Biochemist: What is the target, and where does the binder sit?

Structural biologist: It is the UPF0102 protein BN710_01874 from Clostridia. The binder, a nanobody, sits across strands, a helix and adjoining loops. All structures and binding effects here are computed, not measured.

Biochemist: Numbering runs sequentially along each chain. The target is: MKINKSGAWGEIFAARYLRDSGYKIITGNFRSRLGEIDLIAQKGKYICFVEVKTRGEERWYEPKEAVNFSKQEKLIATSKLFMKAYPGGKQPRFDVCEVFLDDKFKLKEINYIENAFTESV

The starting nanobody is: QVQLQESGGGLVQAGGSLRLSCTTSGRDVIPIISSWFRQAPGEEREFVGAIFARFGGEDYADSVKGRFTISRDNAKNTFYLQMNSLKTEDTAVYYCAALVHGLGGDDDAEIYWGQGTQVTVSS

The predicted pose of the binder on its target:
């Protein structure tokens, strides 16, 4: 089994960033038959479903990468399962946390993108 | 397969207290989310409160904040809703819900519901 060390560090740094930014982290690696959500956190009136994207040095200068439509659909479907157990009156929000690591897995930058996409219905 | 069973419902006077229990059986598992909902006659089911297994904590609907508290006893596979300072508008069928890992795949989540227990608050 190959473990994606870059991705694992990315999720750790993203979670740390969220806590340092005043978010209360609810859970990580929330998996369902419909898809997976990397982090779920709340702040104020929002419950945020966060996709973590880790970039190595070779991709640091690439343009911001949009979450493709298929991935958006999976994230939305998976979030609805979570929200059945916790509707809470909180407003769902879908965010992207870009984590930039060097080749020794040291954090160089985080670019946090609120409302990276919304449910189109 | 996981089953949830509520208990502790009944008739109580306004201003009183009542404690509901929700016991999980079928699997020995700590839910990711343990929640309470309620439904009054002619109304949609509404969220009451939830607690999380790890990181999170707890959250409550505004209408019950400060009066209701959710707790759990993992050794008994049970979580509770302590309801204090009850009002007539708290009259409803109360349902427990649990978001747990599914049996159909590694770490797949599934939601389970209890059958409901009636709470009636008289003036």
């Amino acid at each position: 089994m190959k473990i994606n060390k870059s991705g694992a560090w990315g999720e750790i740094f993203a979670a740390r960033y969220l806590r340092d930014s005043g978010y209360k982290i609810i859970t990580g690696n929330f998996r369902s038959r419909l898809g997976e959500i990397d982090l779920i956190a709340q702040k104020g009136k929002y419950i945020c479903f966060v996709e973590v994207k880790t970039r190595g040095e070779e991709r640091w200068y690439e343009p911001k990468e949009a979450v493709n439509f298929s991935k958006q659909e999976k994230l939305i479907a998976t979030s609805k399962l979570f929200m059945k157990a916790y509707p809470g009156g909180k407003q769902p929000r879908f965010d992207v946390c870009e984590v930039f690591l060097d080749d020794k897995f040291k954090l160089k930058e985080i670019n946090y993108i609120e409302n990276a996409f919304t449910e189109s219905v | 397969q996981v089953q949830l069973q509520e208990s502790g419902g009944g008739l109580v006077q306004a201003g009183g207290s009542l404690r509901l229990s929700c016991t999980t059986s079928g699997r020995d598992v700590i839910p990711i989310i343990s929640s309470w909902f309620r439904q009054a006659p002619g109304e949609e089911r509404e969220f009451v409160g939830a607690i999380f297994a790890r990181f999170g904590g707890e959250d409550y609907a505004d209408s019950v904040k400060g009066r209701f508290t959710i707790s759990r006893d993992n050794a008994k596979n049970t979580f509770y809703l302590q309801m204090n300072s009850l009002k007539t508008e708290d009259t409803a069928v109360y349902y427990c819900a649990a978001l747990v890992h599914g049996l159909g795949g590694d770490d797949d989540a599934e939601i389970y519901w209890g059958q409901g227990t009636q709470v009636t608050v008289s003036s």

What does D59G do?

Structural biologist: The modelled interaction is essentially unchanged. In CDR2, Asp59 hydrogen-bonds to and rests against target Tyr86, which glycine only grazes. New contacts elsewhere, including binder Phe52 against target Phe82, may compensate. Asp59 stays.

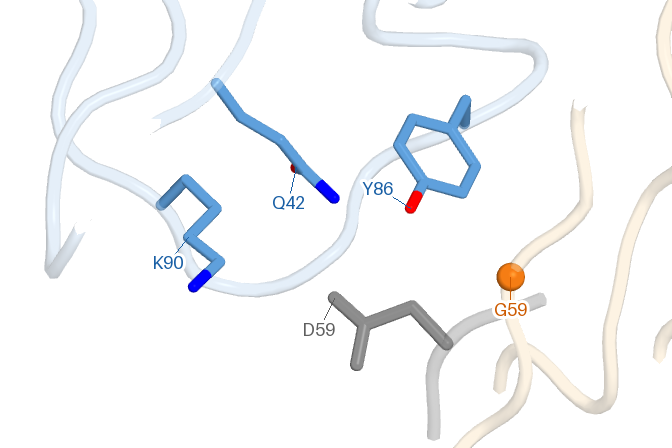
D59G, with the old side chain gray, the new residue orange, and target Gln42, Tyr86 and Lys90 blue. These views use one predicted model apiece and draw its polar contacts as dashes; some don't hold up in repeat predictions, and the text doesn't count them.

Biochemist: And I111R, in CDR3?

Structural biologist: It underperforms badly in silico and is dropped. Ile111 lies against Leu81, Lys84 and Ala85 of the target helix, and the mutant has no reliable pose. A positive charge probably suits neither that greasy patch nor the lysine.

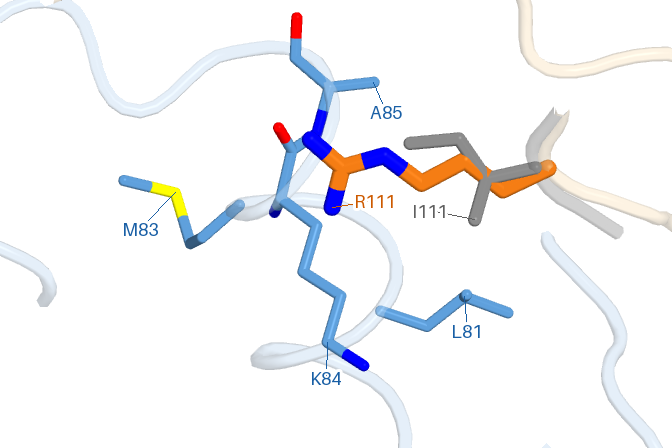
I111R laid onto the earlier pose, beside target Leu81, Lys84 and Ala85.

Biochemist: What about I33V/A109V?

Structural biologist: The pair is computed to be neutral and isn't kept. In CDR1, Val33 still meets target Phe82 and Ala85. In CDR3, Val109 adds contact with target Ser32 but loses alanine's backbone hydrogen bond to target Arg31.

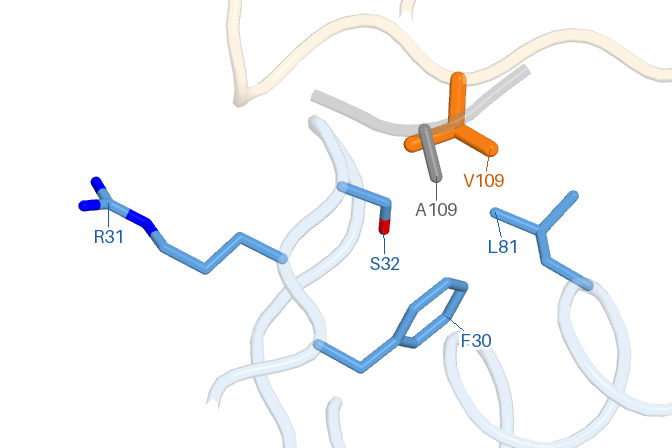
A109V with target Phe30, Arg31, Ser32 and Leu81.

Biochemist: How does S35I/G57Y fare?

Structural biologist: The modelled interaction gets much weaker, with no dependable pose, so both are discarded. Isoleucine cannot reproduce Ser35's hydrogen bond to the backbone of target Ala85, and tyrosine adds bulk where Gly57 just brushes target Lys24. Either could be responsible.

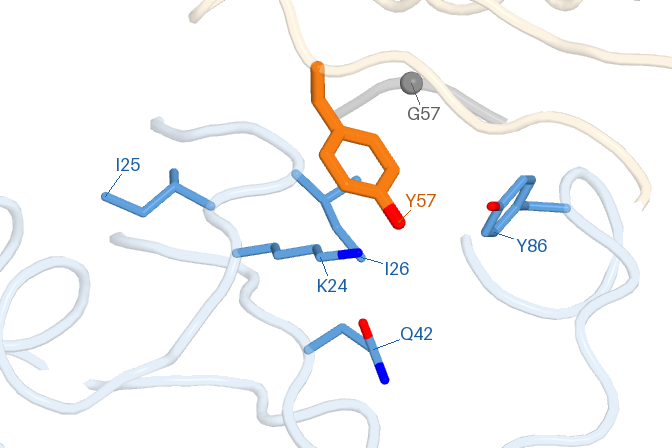
G57Y with target Lys24, Ile25, Ile26 and Gln42.

Biochemist: And D59W/G104Q?

Structural biologist: This mutant is computed to be highly unfavorable and is set aside. Its placement is uncertain. Gly104 has no lasting target contact, so crowding of target Tyr86 by tryptophan is plausible, though the two effects aren't separated.

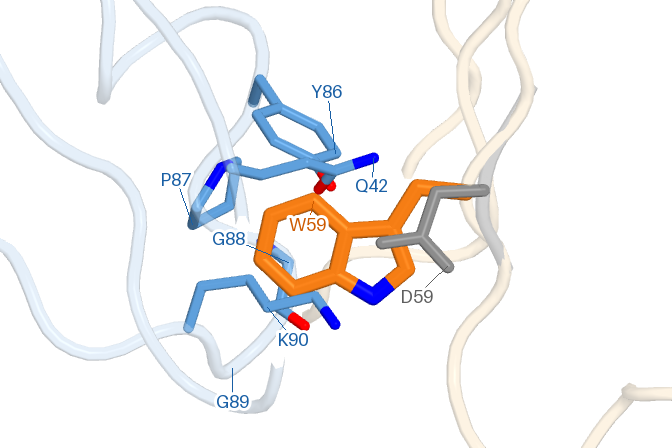
D59W laid onto the earlier pose, near target Tyr86, Pro87 and Lys90.

Biochemist: What happens with R54E?

Structural biologist: It outperforms the start in silico and becomes the best design so far. Arg54 in CDR2 has no steady partner, whereas glutamate lies against target Thr27 and hydrogen-bonds to it and to the backbone of target Gly28. A shorter hydrogen-bond acceptor seems to suit this strand.

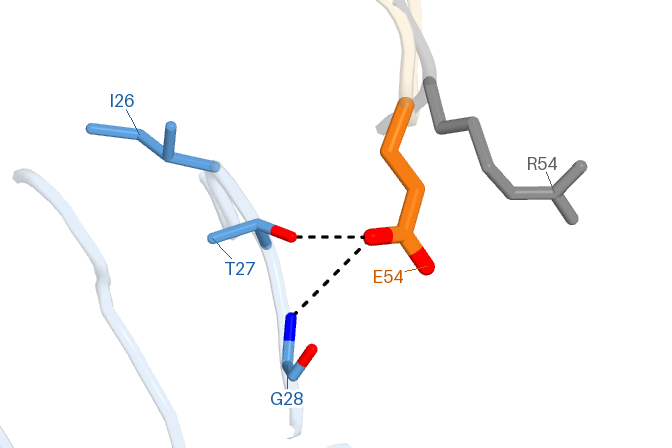
R54E with target Ile26, Thr27 and Gly28.

Biochemist: What does I33V do on that background?

Structural biologist: The modelled interaction gets stronger, and Val33 is carried forward. It keeps target Phe82 and Ala85 while letting go of Tyr86. Binder His101 now engages target Thr27 and Phe30, though binder Glu54 loses its hydrogen bonds. The smaller side chain may let neighboring loops settle differently.

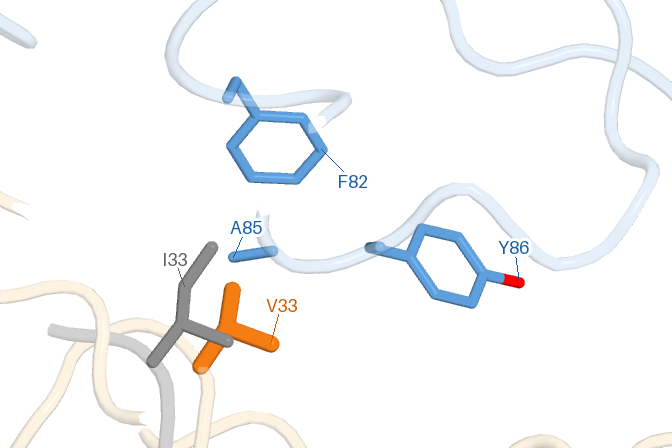
I33V with target Phe82, Ala85 and Tyr86.

Biochemist: And F55E/L99W?

Structural biologist: It comes out level in silico, so neither is retained. Glu55 in CDR2 adds a salt bridge to target Arg19 and hydrogen bonds to target Ile25. Trp99 in CDR3 covers leucine's hydrophobic patch and bonds to the backbone of target Phe82. Packing lost by binder Val33, His101 and Asp108 may offset this.

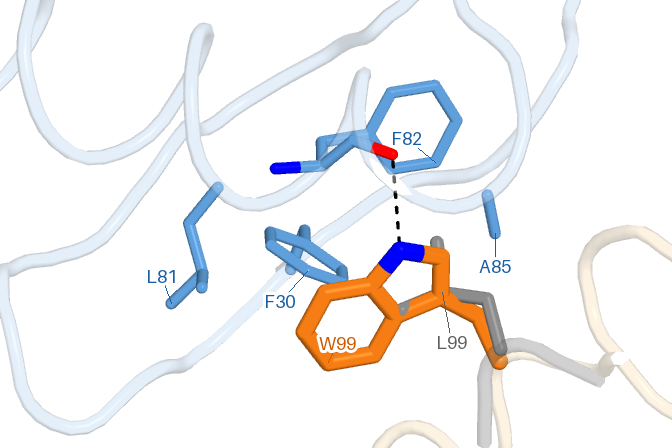
L99W with target Phe30, Leu81, Phe82 and Ala85.

Biochemist: How about F55Y/I111L?

Structural biologist: The pair is computed to be favorable, and both join the best design so far. The contacts don't readily explain why. Tyr55 gives up most of phenylalanine's packing along target Lys24 to Ile26, and Leu111 keeps target Lys84 and Ala85 but loses Leu81. The backbone of binder Asp106 does gain a hydrogen bond to target Arg31.

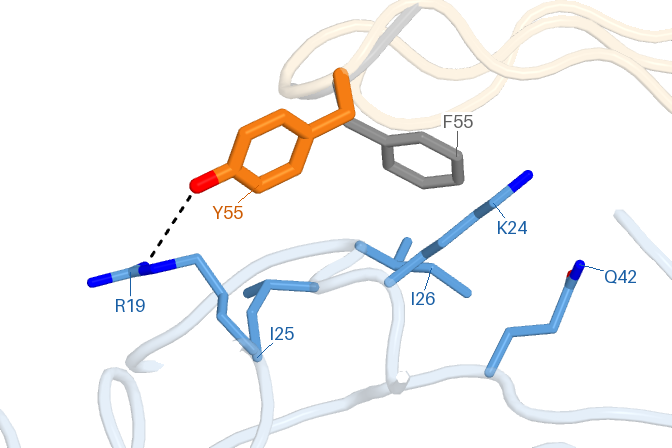
F55Y with target Lys24, Ile25, Ile26 and Gln42.

Biochemist: What does F52V do?

Structural biologist: It underperforms in silico and isn't adopted. Valine in CDR2 still reaches target Ile26 and Tyr86, but that tyrosine loses its contact with binder Phe47 and its hydrogen bond to binder Asp59, which may account for the cost.

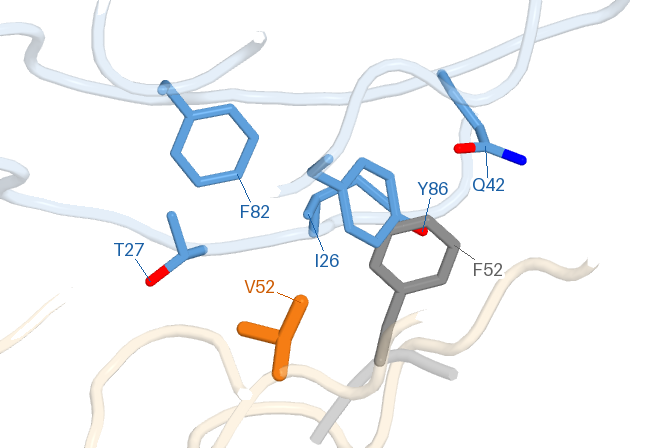
F52V with target Ile26, Thr27, Phe82 and Tyr86.

Biochemist: And A109V by itself?

Structural biologist: The modelled interaction gets far weaker, so Ala109 stays. Valine reaches target Ser32 and Leu81 as well as Phe30, but again loses the backbone bond to target Arg31. Its branching may hinder backbone pairing, although the neutral I33V/A109V result suggests the cost depends on the surrounding sequence.

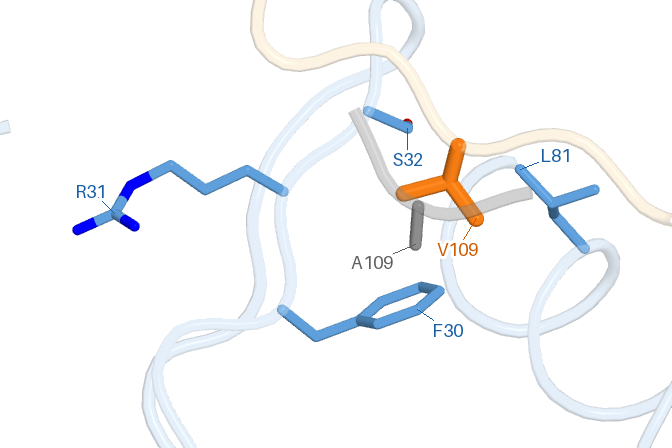
A109V beside target Phe30, Arg31, Ser32 and Leu81.

Biochemist: What about A50F?

Structural biologist: It is computed to be very unfavorable and is rejected. Ala50 in CDR2 only skims target Tyr86, and the mutant cannot be placed with confidence. There is probably too little room for a ring.

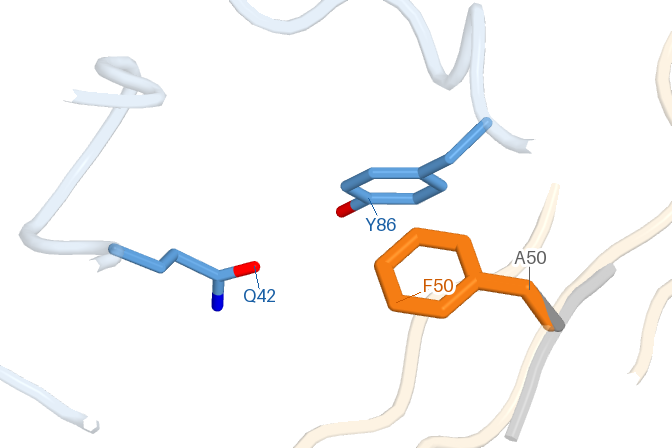
A50F laid onto the earlier pose, near target Gln42 and Tyr86.

Biochemist: And D108L?

Structural biologist: The modelled interaction holds steady, and Asp108 remains. Leucine keeps the CDR3 contacts with target Ser32 and Arg33, trading a hydrogen bond to the latter's backbone for packing against target Arg31. The charge appears dispensable.

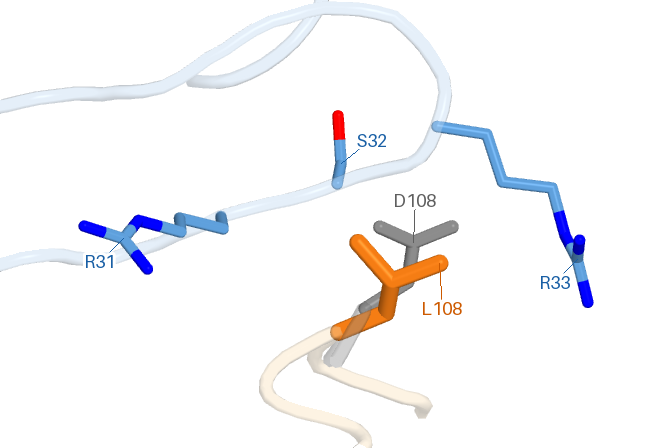
D108L with target Arg31, Ser32 and Arg33.

Biochemist: How does E54L/D59I do?

Structural biologist: It underperforms severely in silico, lacks a trustworthy pose and is dropped. Glu54 rests on target Ile26, and Asp59 bonds to target Tyr86. Since D59G is tolerated, losing that bond seems insufficient; hydrophobic bulk at either position may matter more.

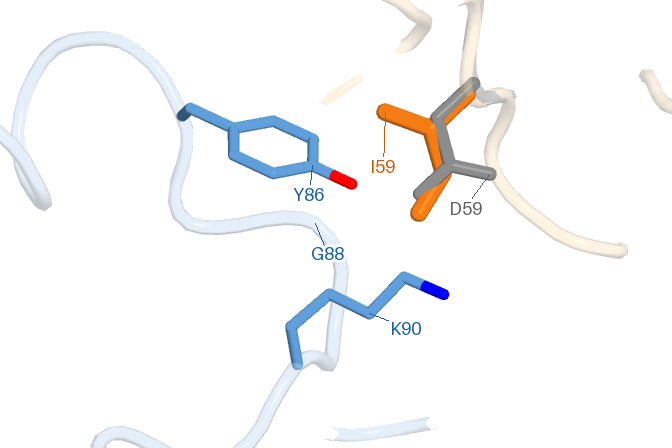
D59I laid onto the earlier pose, near target Tyr86, Gly88 and Lys90.

Biochemist: What about F52V/D107G?

Structural biologist: This mutant outperforms the best design so far in silico and replaces it. Val52 leaves target Ile26 but stays on target Tyr86, which binder Val33 now touches too. Gly107 in CDR3, like aspartate, hardly meets target Arg31. Because F52V alone is computed to be unfavorable, D107G evidently tips the balance, perhaps through loop flexibility; its contacts offer no explanation.

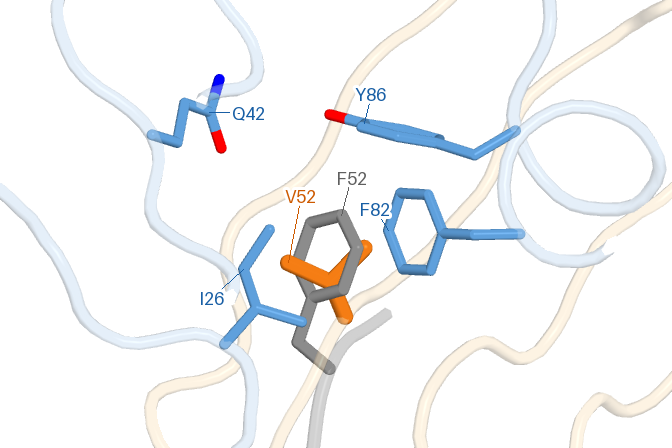
F52V with target Ile26, Gln42, Phe82 and Tyr86.

Biochemist: And S35M/L99I?

Structural biologist: The pair is computed to be strongly unfavorable, with no settled pose, and isn't kept. Methionine removes the hydroxyl that bonds to target Ala85, while isoleucine reshapes the side chain lying across target Phe30, Leu81, Phe82 and Ala85. Either might do the damage.

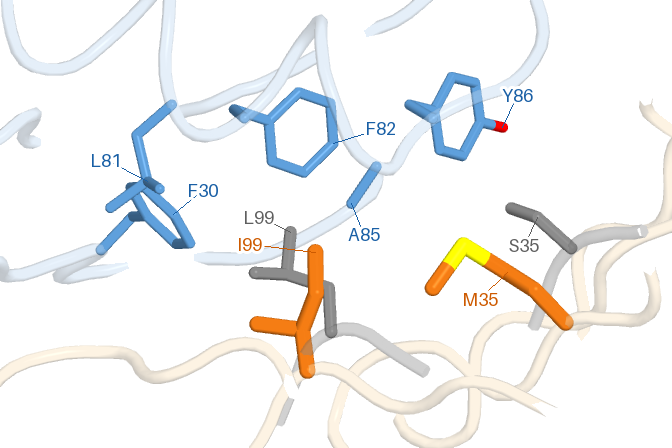
S35M/L99I with target Phe30, Leu81, Phe82 and Ala85.

Biochemist: What does A53Y do?

Structural biologist: It makes little difference in silico, so Ala53 stays in CDR2. Tyrosine abandons alanine's contact with target Ile26, while binder Val52 and Glu54 take it up, possibly compensating.

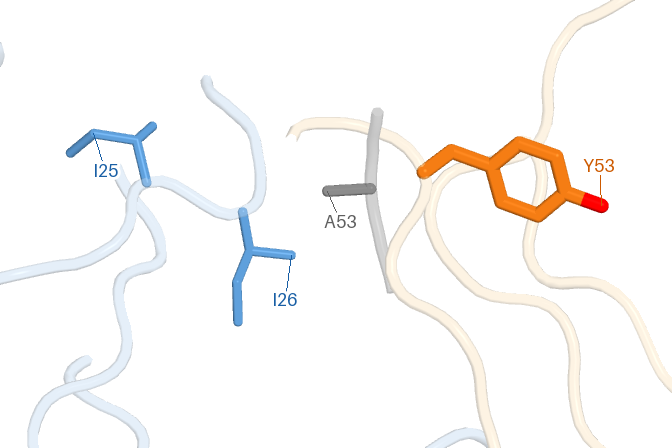
A53Y with target Ile25 and Ile26.

Biochemist: And A109Y?

Structural biologist: The modelled interaction gets much weaker, and alanine is retained. Tyrosine spreads over target Phe30, Arg31, Ser32 and Leu81 and hydrogen-bonds to that arginine's backbone, but the backbone-to-backbone bond disappears and the nanobody shifts. The extra bulk probably displaces it.

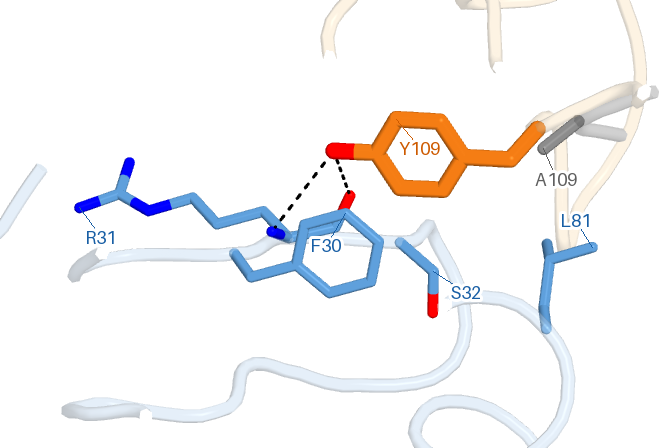
A109Y with the old binder laid onto the new pose, beside target Phe30, Arg31, Ser32 and Leu81.

Biochemist: Which design is best overall?

Structural biologist: The one carrying I33V/F52V/R54E/F55Y/D107G/I111L. It far outperforms the start in silico, with a confidently predicted interface. Its sequence is: QVQLQESGGGLVQAGGSLRLSCTTSGRDVIPIVSSWFRQAPGEEREFVGAIVAEYGGEDYADSVKGRFTISRDNAKNTFYLQMNSLKTEDTAVYYCAALVHGLGGDGDAELYWGQGTQVTVSS

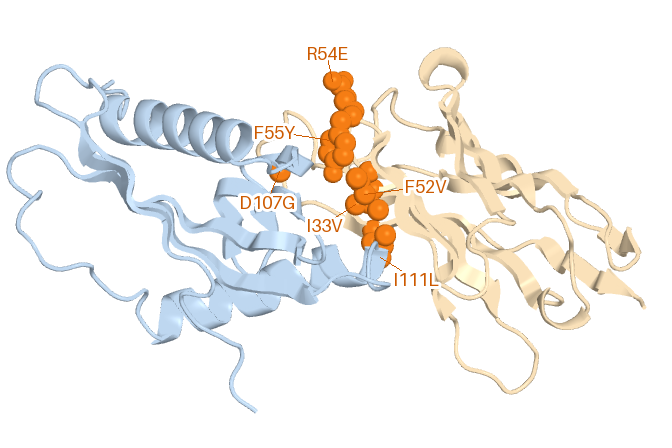
The final complex, with the target pale blue, the binder pale orange and side chains that differ from the start as orange spheres.

Biochemist: So what does this target want from a binder?

Structural biologist: The predictions favor hydrophobic side chains over target Phe30 and the Leu81 to Tyr86 stretch, supplied by binder Ile32, Val33, Val52, Leu99 and Leu111, with framework Phe37 and Phe47 covering target Pro87. Hydrogen bonds surround this core: binder Ser35 to target Ala85, binder Tyr55 to target Gln42, binder Asp59 to target Tyr86, and binder His101 to target Thr27.

They also favor small residues at binder positions 50 and 109, the latter pairing with the backbone of target Arg31, and Gly107 alongside Val52. They argue against arginine at binder position 111 and, less certainly because those mutations come in pairs, against bulky hydrophobic residues at 35 and 59.